# Design review: a helical minibinder for an Actinomycetota polyketide cyclase / dehydrase and lipid transport protein

Target sequence, possibly one domain of the protein: MDRFTEQRRADAPIEDCWDVLVSPDDAPRWAPFVSRASASGDPGVSRRLTVTGSLLGMTMDVEQTVDVWDAPTAYGWRMASPFPVRLRVELVEVDPATTDVEATLEVALDRLPVGRRIAGATIRRQIARSADNLVALVEGRTP

Starting binder, 69 residues: GKELTFDEVFSRLFTAKDLTNKEILKEVKEYGEKEVKKAKEETGDEKVVKKVKEKAKAMLFLFMLLLAN

This is the structural model for those sequences.
Amino acid sequence: MDRFTEQRRADAPIEDCWDVLVSPDDAPRWAPFVSRASASGDPGVSRRLTVTGSLLGMTMDVEQTVDVWDAPTAYGWRMASPFPVRLRVELVEVDPATTDVEATLEVALDRLPVGRRIAGATIRRQIARSADNLVALVEGRTP
Amino acid sequence: GKELTFDEVFSRLFTAKDLTNKEILKEVKEYGEKEVKKAKEETGDEKVVKKVKEKAKAMLFLFMLLLAN
């Protein structure tokens, strides 16, 4: 699996970062092309997430399973279809008003259509954009 | 006629400068649908059809990621 890591510093308390990060209702506000996300099951490991991506009249649903939940410091999920993806986000309190965010995405690029280099560059851009948007959102800015 | 692979279609659409983003997504979706239909008609093997469906879904997902801003 190929790995992509993004690091940011958010001017927000760790609990504010956590609340936005794990809220399916907030995902469309920071994750690119996500129009809707919903969860089934209690907060925590094994929670199922149904995420709808929408762009230019096309939609696609994907299913994610939460496999890391260490509130408020670590959150993660995995996806098996259309190709394997695993996300892990770690939050580290720098001080009461400042949080370091580290997002790591692992992707099975050998199962993707052509252009592994192009797919990798695209995925790297989208996780970086998501990280920027998440930081802006928890800081009270419009992403 | 010459049949294009998923990889060849991906490359042509990725570099298509005369198509709008909406046209690109439409072509990706239609190509995926044609390949699934073809797999059903030519093989009848549900495992092969499933693999083609997943590849078509992956291609569409990647173009949605690529074109998202």
């Amino acid at each position: 699996m190929d790995r992509f890591t993004e690091q940011r510093r958010a001017d927000a308390p760790i609990e504010d970062c956590w609340d936005v990060l794990v809220s399916p209702d907030d995902a469309p506000r920071w994750a690119p092309f996500v129009s809707r996300a919903s969860a089934s099951g209690d907060p925590g490991v094994s929670r199922r997430l149904t995420v709808t991506g929408s762009l230019l009249g096309m939609t696609m649903d994907v299913e994610q399973t939460v496999d890391v939940w260490d509130a408020p410091t670590a959150y993660g999920w995995r996806m098996a279809s259309p190709f394997p993806v695993r996300l892990r986000v770690e939050l580290v309190e720098v001080d009461p008003a400042t949080t370091d965010v580290e997002a790591t995405l692992e992707v099975a690029l050998d199962r993707l259509p052509v252009g592994r280099r192009i797919a990798g560059a695209t995925i790297r851009r989208q996780i970086a954009r998501s990280a920027d948007n998440l930081v802006a959102l928890v800081e009270g800015r419009t992403p | 006629g010459k049949e294009l692979t998923f990889d060849e279609v991906f490359s042509r659409l990725f570099t298509a400068k005369d198509l709008t983003n909406k046209e690109i997504l439409k072509e990706v979706k239609e190509y995926g649908e044609k390949e699934v239909k073809k797999a059903k008609e030519e093989t009848g093997d549900e495992k092969v059809v499933k693999k083609v469906k997943e590849k078509a879904k992956a291609m569409l997902f990647l173009f949605m990621l690529l074109l998202a801003n």

The site centred on target Phe33, Met60, Pro82 and Phe83, a hydrophobic patch covered by binder helix 3. Helix 1 lay against target Val114 and Ile118, and helix 2 against target Leu55, Leu56 and Met58. The binder's C-terminal backbone hydrogen-bonded to target Arg125, Gln126 and Arg129.

All structures and binding effects here were computed, and none was measured in an experiment. Each mutant was made from the reference, the best binder up to that point, and compared with it.

## Helix 3 and the hydrophobic patch

Asp7Thr + Lys57Gly greatly reduced predicted binding, and no reliable pose emerged. Binder Asp7 had touched target Val114, while Lys57 had lain against target Met60 and Pro82 and hydrogen-bonded to the target's Asp61 backbone. Glycine removes that side chain and may have loosened the helix, but neither mutation was tested alone.

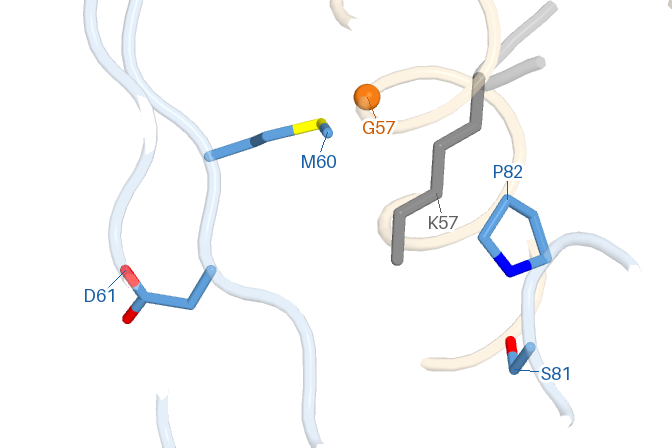
Lys57Gly near target Met60, Asp61 and Pro82, with the old side chain gray, the new residue orange and target residues blue. Dashes in these pictures mark polar contacts in a single prediction; the description keeps to bonds found in a majority of the models.

Phe61Tyr + Leu65Met underperformed in silico, leaving the binder's placement uncertain. Binder Phe61 had contacted the central patch, and Leu65 had met target Phe33 and Gln126. A hydroxyl among nonpolar groups or a more flexible methionine could each have been costly.

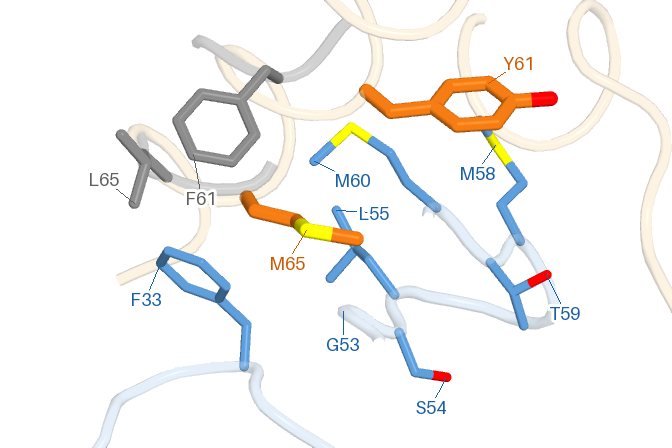
Phe61Tyr + Leu65Met beside target Phe33, Leu55, Met58 and Met60.

For Lys29Phe + Phe61Arg, the predicted effect was strongly negative, with no dependable model of the complex. Binder Lys29 had rested on target Met58. Burying a charge where the binder's Phe61 ring had sat was a plausible cause, though not an isolated one.

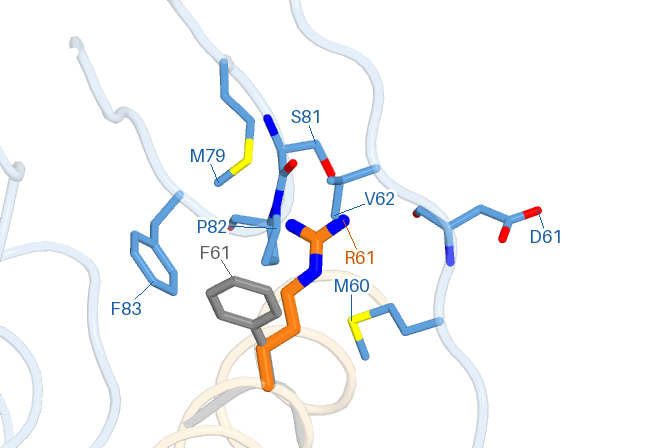
Phe61Arg overlaid on the reference pose, near target Met60, Pro82 and Phe83.

Ser11Glu + Leu60Met improved predicted binding and became the reference. Binder position 11 had no persistent target contact before or after, and binder Met60 leaned on target Met60 as leucine had. The contacts did not explain the gain.

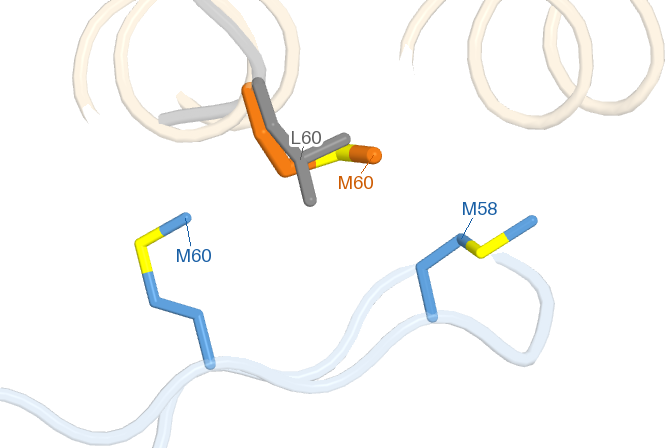
Leu60Met beside target Met58 and Met60.

## Helix 1, helix 3 and the C-terminal tail

Phe14Ser + Ala68Ile was expected to hurt badly, and the binder could not be placed reliably. Binder Phe14 had covered target Ile118, while Ala68 had touched target Phe33 and bonded through its backbone to target Gln126 and Arg129. Lost aromatic packing or a branched side chain crowding the tail may have been responsible.

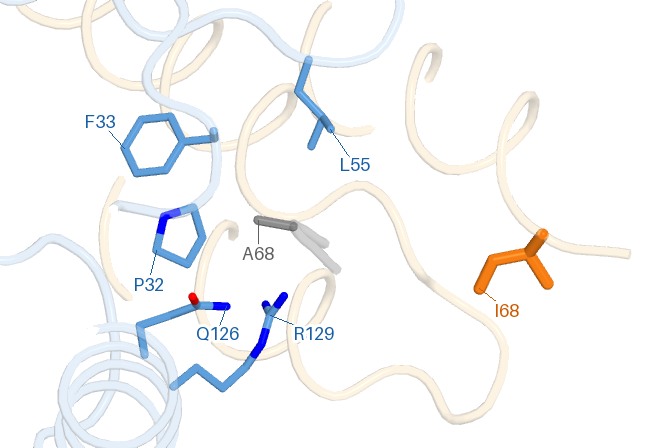
Ala68Ile overlaid on the reference pose, near target Phe33, Gln126 and Arg129.

Lys55Tyr + Ala68Ser sharply reduced predicted binding and left the pose unresolved. Binder Lys55 had only grazed target Pro113. Tyrosine may have fitted poorly there, or serine may have suited target Phe33 less well than alanine.

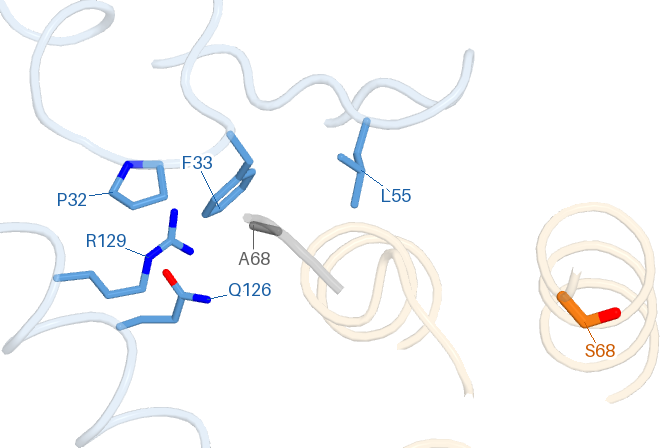
Ala68Ser overlaid on the reference pose, near target Pro32, Phe33 and Gln126.

With Asp7Asn + Phe61Leu, predicted binding was essentially unchanged, and the pair was not kept. Binder Asp7 had hydrogen-bonded to the target's Val114 backbone; Asn7 rested against that residue and bonded to the backbones of target Pro113 and Gly115. Binder Leu61 held the central patch but no longer reached target Val62, suggesting that a ring was dispensable.

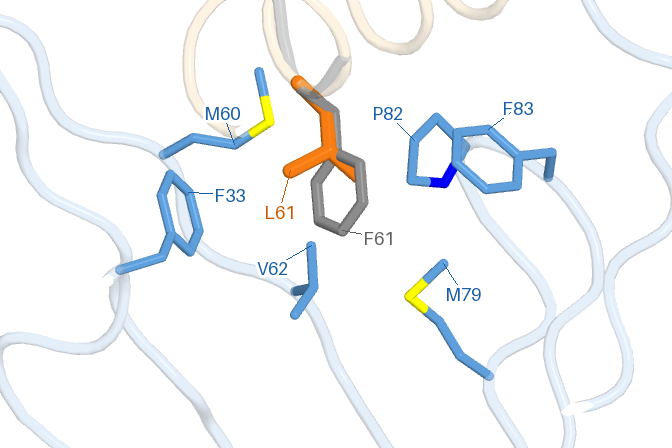
Phe61Leu among target Phe33, Met60, Val62, Pro82 and Phe83.

Phe14Val + Leu67Trp underperformed by a wide margin in silico and gave no trustworthy pose. Valine may have been too short to cover target Ile118. Binder Leu67 had only brushed target Leu55, so there was no evident pocket for tryptophan.

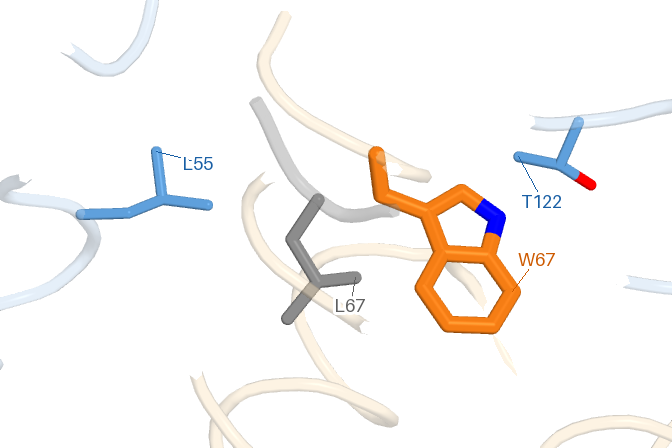
Leu67Trp near target Leu55 and Thr122.

The predicted effect of Ala68Glu was strongly positive, and it was carried forward. Binder residue 68 shifted from target Phe33 to Pro32, and its backbone bonded to target Arg125 in place of Gln126, keeping Arg129. The nearby arginines plausibly favored an acid, although this model showed no salt bridge to them. In helix 1, binder Asp7 and Phe10 engaged target Gly115, and binder Glu11 formed a salt bridge with target Arg117. Helix 3 meanwhile gave up contacts with target Ala119 and Thr122.

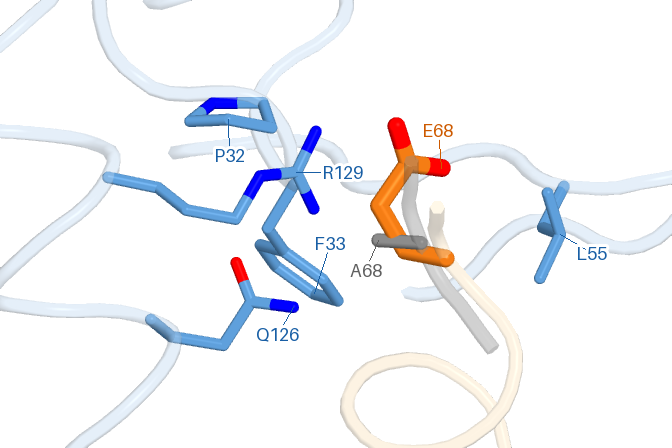
Ala68Glu near target Pro32, Phe33, Gln126 and Arg129.

Phe61Met + Glu68Gln made no appreciable difference to predicted binding, so the reference stood. Binder Met61 kept all of phenylalanine's partners, and Gln68 traded glutamate's contacts for a hydrogen bond to the target's Phe33 backbone. In this pairing, a charge at 68 appeared unnecessary.

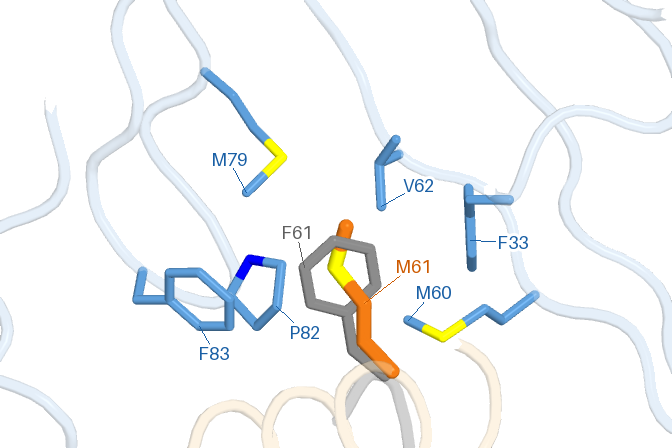
Phe61Met among target Phe33, Met60, Met79, Pro82 and Phe83.

Ala58Phe + Glu68Trp greatly reduced predicted binding. Binder Phe58 stayed on target Pro82 and Phe83 but exchanged Pro113 for Leu112, and binder Trp68 spread over target Pro32, Phe33, Leu55 and Arg129. The added bulk may have displaced other residues, since binder Leu62 lost target Phe83 and Val114, and binder Phe10 lost target Gly115.

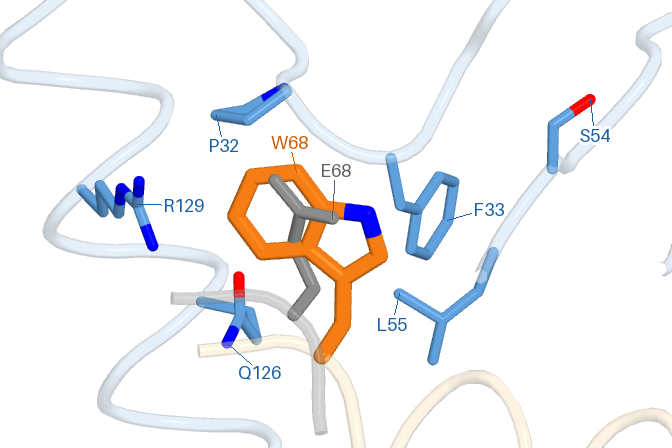
Glu68Trp beside target Pro32, Phe33, Leu55 and Arg129.

## Along helix 3 and across to the target's Gly115 loop

Leu66Tyr was expected to hurt considerably. The binder's Leu66 backbone had hydrogen-bonded to target Arg125, whereas tyrosine only skimmed target Thr122 and Arg125. Despite new contacts with target Pro113, helix 1 lost its links from Phe10 to target Gly115 and from Glu11 to target Arg117.

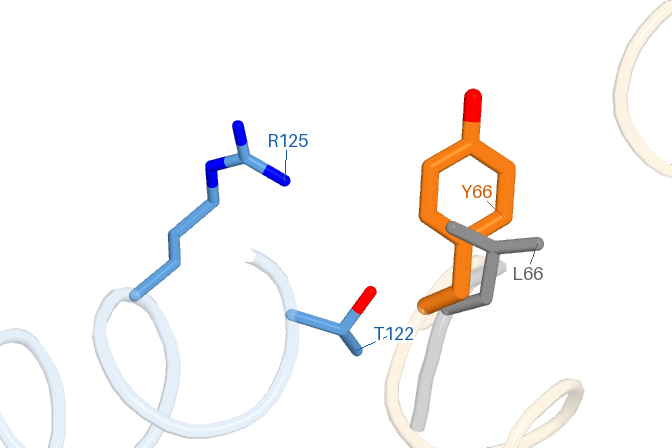
Leu66Tyr beside target Thr122 and Arg125.

Val52Ala had a large negative predicted effect, although neither residue made lasting contact with the target. The same helix 1 links disappeared, and binder Phe61 lost target Met79. Valine may have supported the binder's own fold, and through it the spacing of the helices.

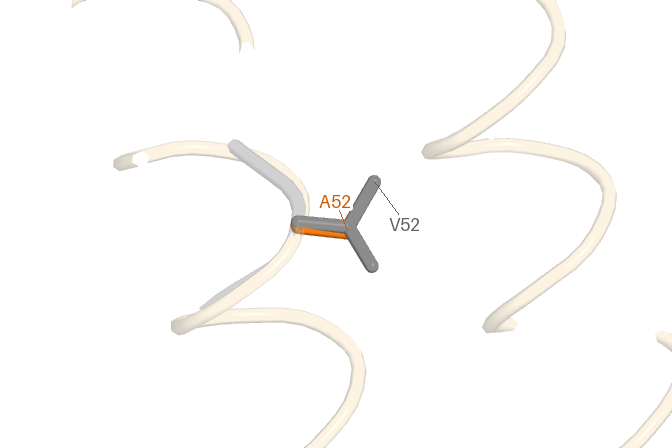
Val52Ala, with no target residue close enough to be drawn.

Asp7Asn + Phe61Leu, now made with Glu68 present, outperformed the reference in silico and replaced it. Binder Asn7 kept the hydrogen bond to target Gly115 and added packing against target Val114, as did binder Phe6. Binder Leu61 retained the central patch without target Met79, and binder Glu68 gained a salt bridge to target Arg129. The pair had earlier been neutral, so its value apparently depended on residue 68.

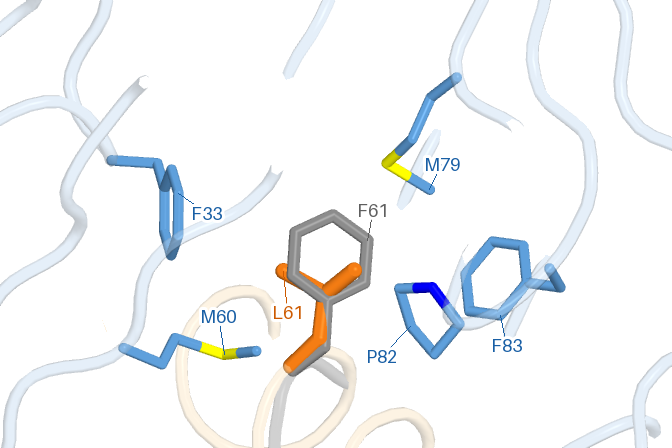
Phe61Leu among target Phe33, Met60, Met79, Pro82 and Phe83.

## Helix 3, the tail and the target's Arg125–Arg129 edge

Leu65Met + Leu66Tyr reduced predicted binding substantially. Both positions lost their backbone hydrogen bonds to target Arg125, though binder Met65 still met target Phe33 and Gln126. Binder Phe10 and Glu11 again let go of target Gly115 and Arg117, suggesting a shift of the whole binder.

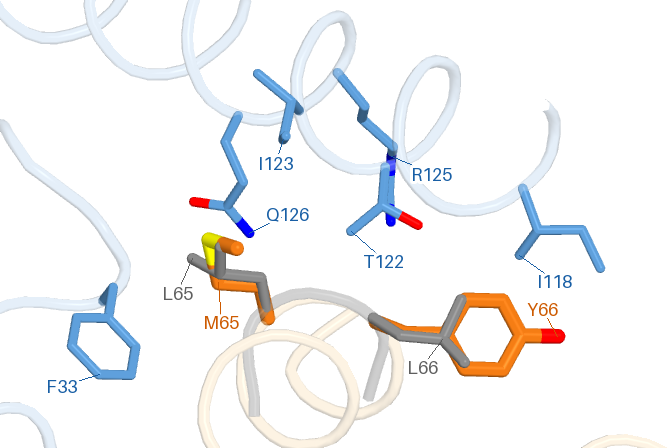
Leu65Met + Leu66Tyr near target Phe33, Thr122, Arg125 and Gln126.

Glu68Ser underperformed severely in silico. Serine hydrogen-bonded to target Gln126 but surrendered the salt bridge with target Arg129 and the packing on target Pro32 and Leu55. The Phe10 and Glu11 links in binder helix 1 went too. A short polar side chain seemed unable to replace glutamate's reach.

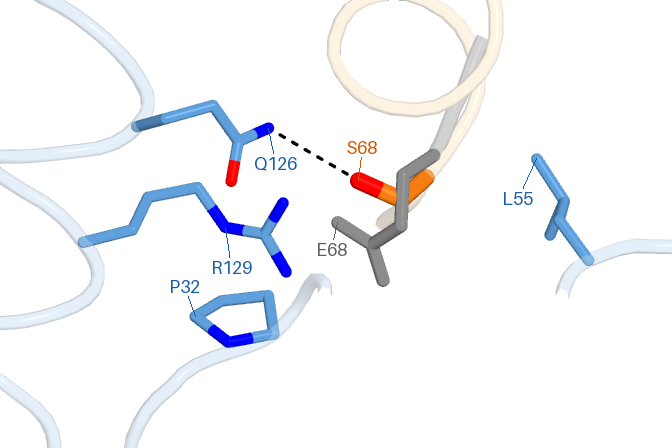
Glu68Ser near target Pro32, Leu55, Gln126 and Arg129.

For Leu65Met alone, the predicted effect was strongly negative. Methionine kept every target partner of leucine, so local contacts offered no explanation. Binder Phe6 moved from target Val114 to Pro113 and the binder's Phe10 and Glu11 links were lost, hinting that leucine's branched shape helped set the pose.

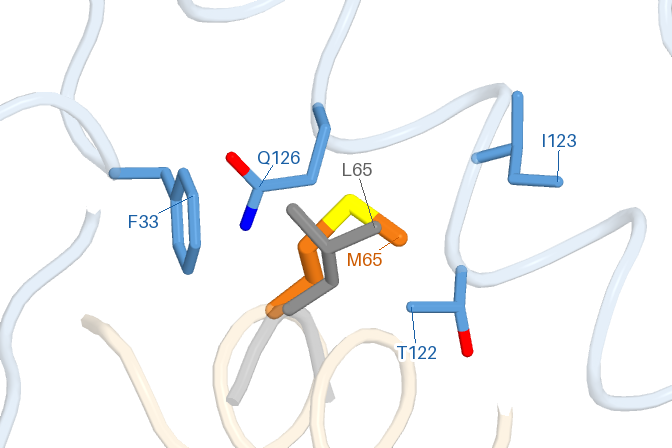
Leu65Met beside target Phe33, Thr122, Ile123 and Gln126.

Lys57Arg + Glu68Ser was expected to hurt greatly. Binder Arg57 reproduced lysine's contacts, while the salt bridges to target Arg129 and Arg117 vanished. Glu68Ser alone had already caused a large drop, so arginine's own effect remained unclear.

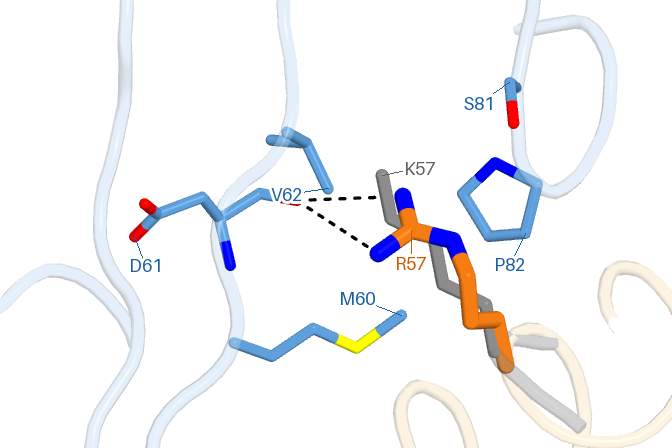
Lys57Arg near target Met60, Asp61 and Pro82.

## The whole interface

The best design carried Asp7Asn + Ser11Glu + Leu60Met + Phe61Leu + Ala68Glu. Its predicted binding was greatly improved over the start, and its interface was modelled with confidence.

Final binder: GKELTFNEVFERLFTAKDLTNKEILKEVKEYGEKEVKKAKEETGDEKVVKKVKEKAKAMMLLFMLLLEN

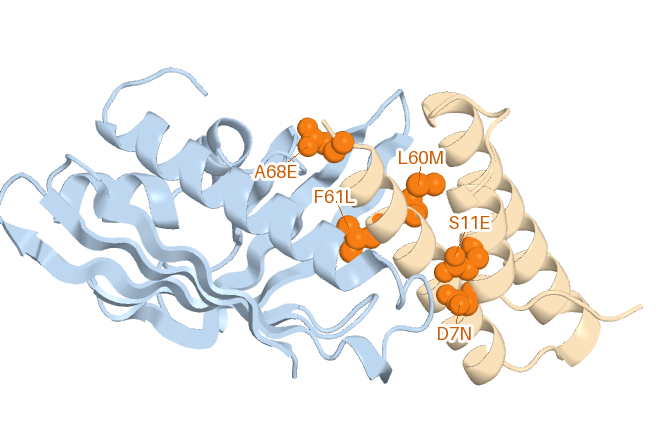
The final complex, with the target pale blue, the binder pale orange and side chains that differ from the start as orange spheres.

The predictions favored a nonpolar helix 3 face over target Phe33, Met60, Pro82 and Phe83, built from binder Ala58, Met60, Leu61, Leu62, Met64 and Leu65 and flanked by Lys57. Binder position 61 accepted leucine, phenylalanine or methionine, whereas position 65 preferred leucine to methionine. At the edges, they favored binder Glu68 facing target Arg129 and binder Glu11 facing target Arg117, with glutamine tolerated at 68 in one pairing. Binder Asn7 supplied a hydrogen bond to target Gly115, and the binder's aromatic Phe10 and Phe14 covered target Ile118.

Single mutations argued against alanine at binder position 52, methionine at 65, tyrosine at 66 and serine at 68. Each cost helix 1 its Phe10 and Glu11 links from a distance, so the models favored keeping both ends of the interface seated together. Glycine at 57, tyrosine or arginine at 61, smaller residues at 14 and bulky hydrophobic ones at 58, 67 or 68 also looked worth avoiding, though that evidence came only from paired mutations.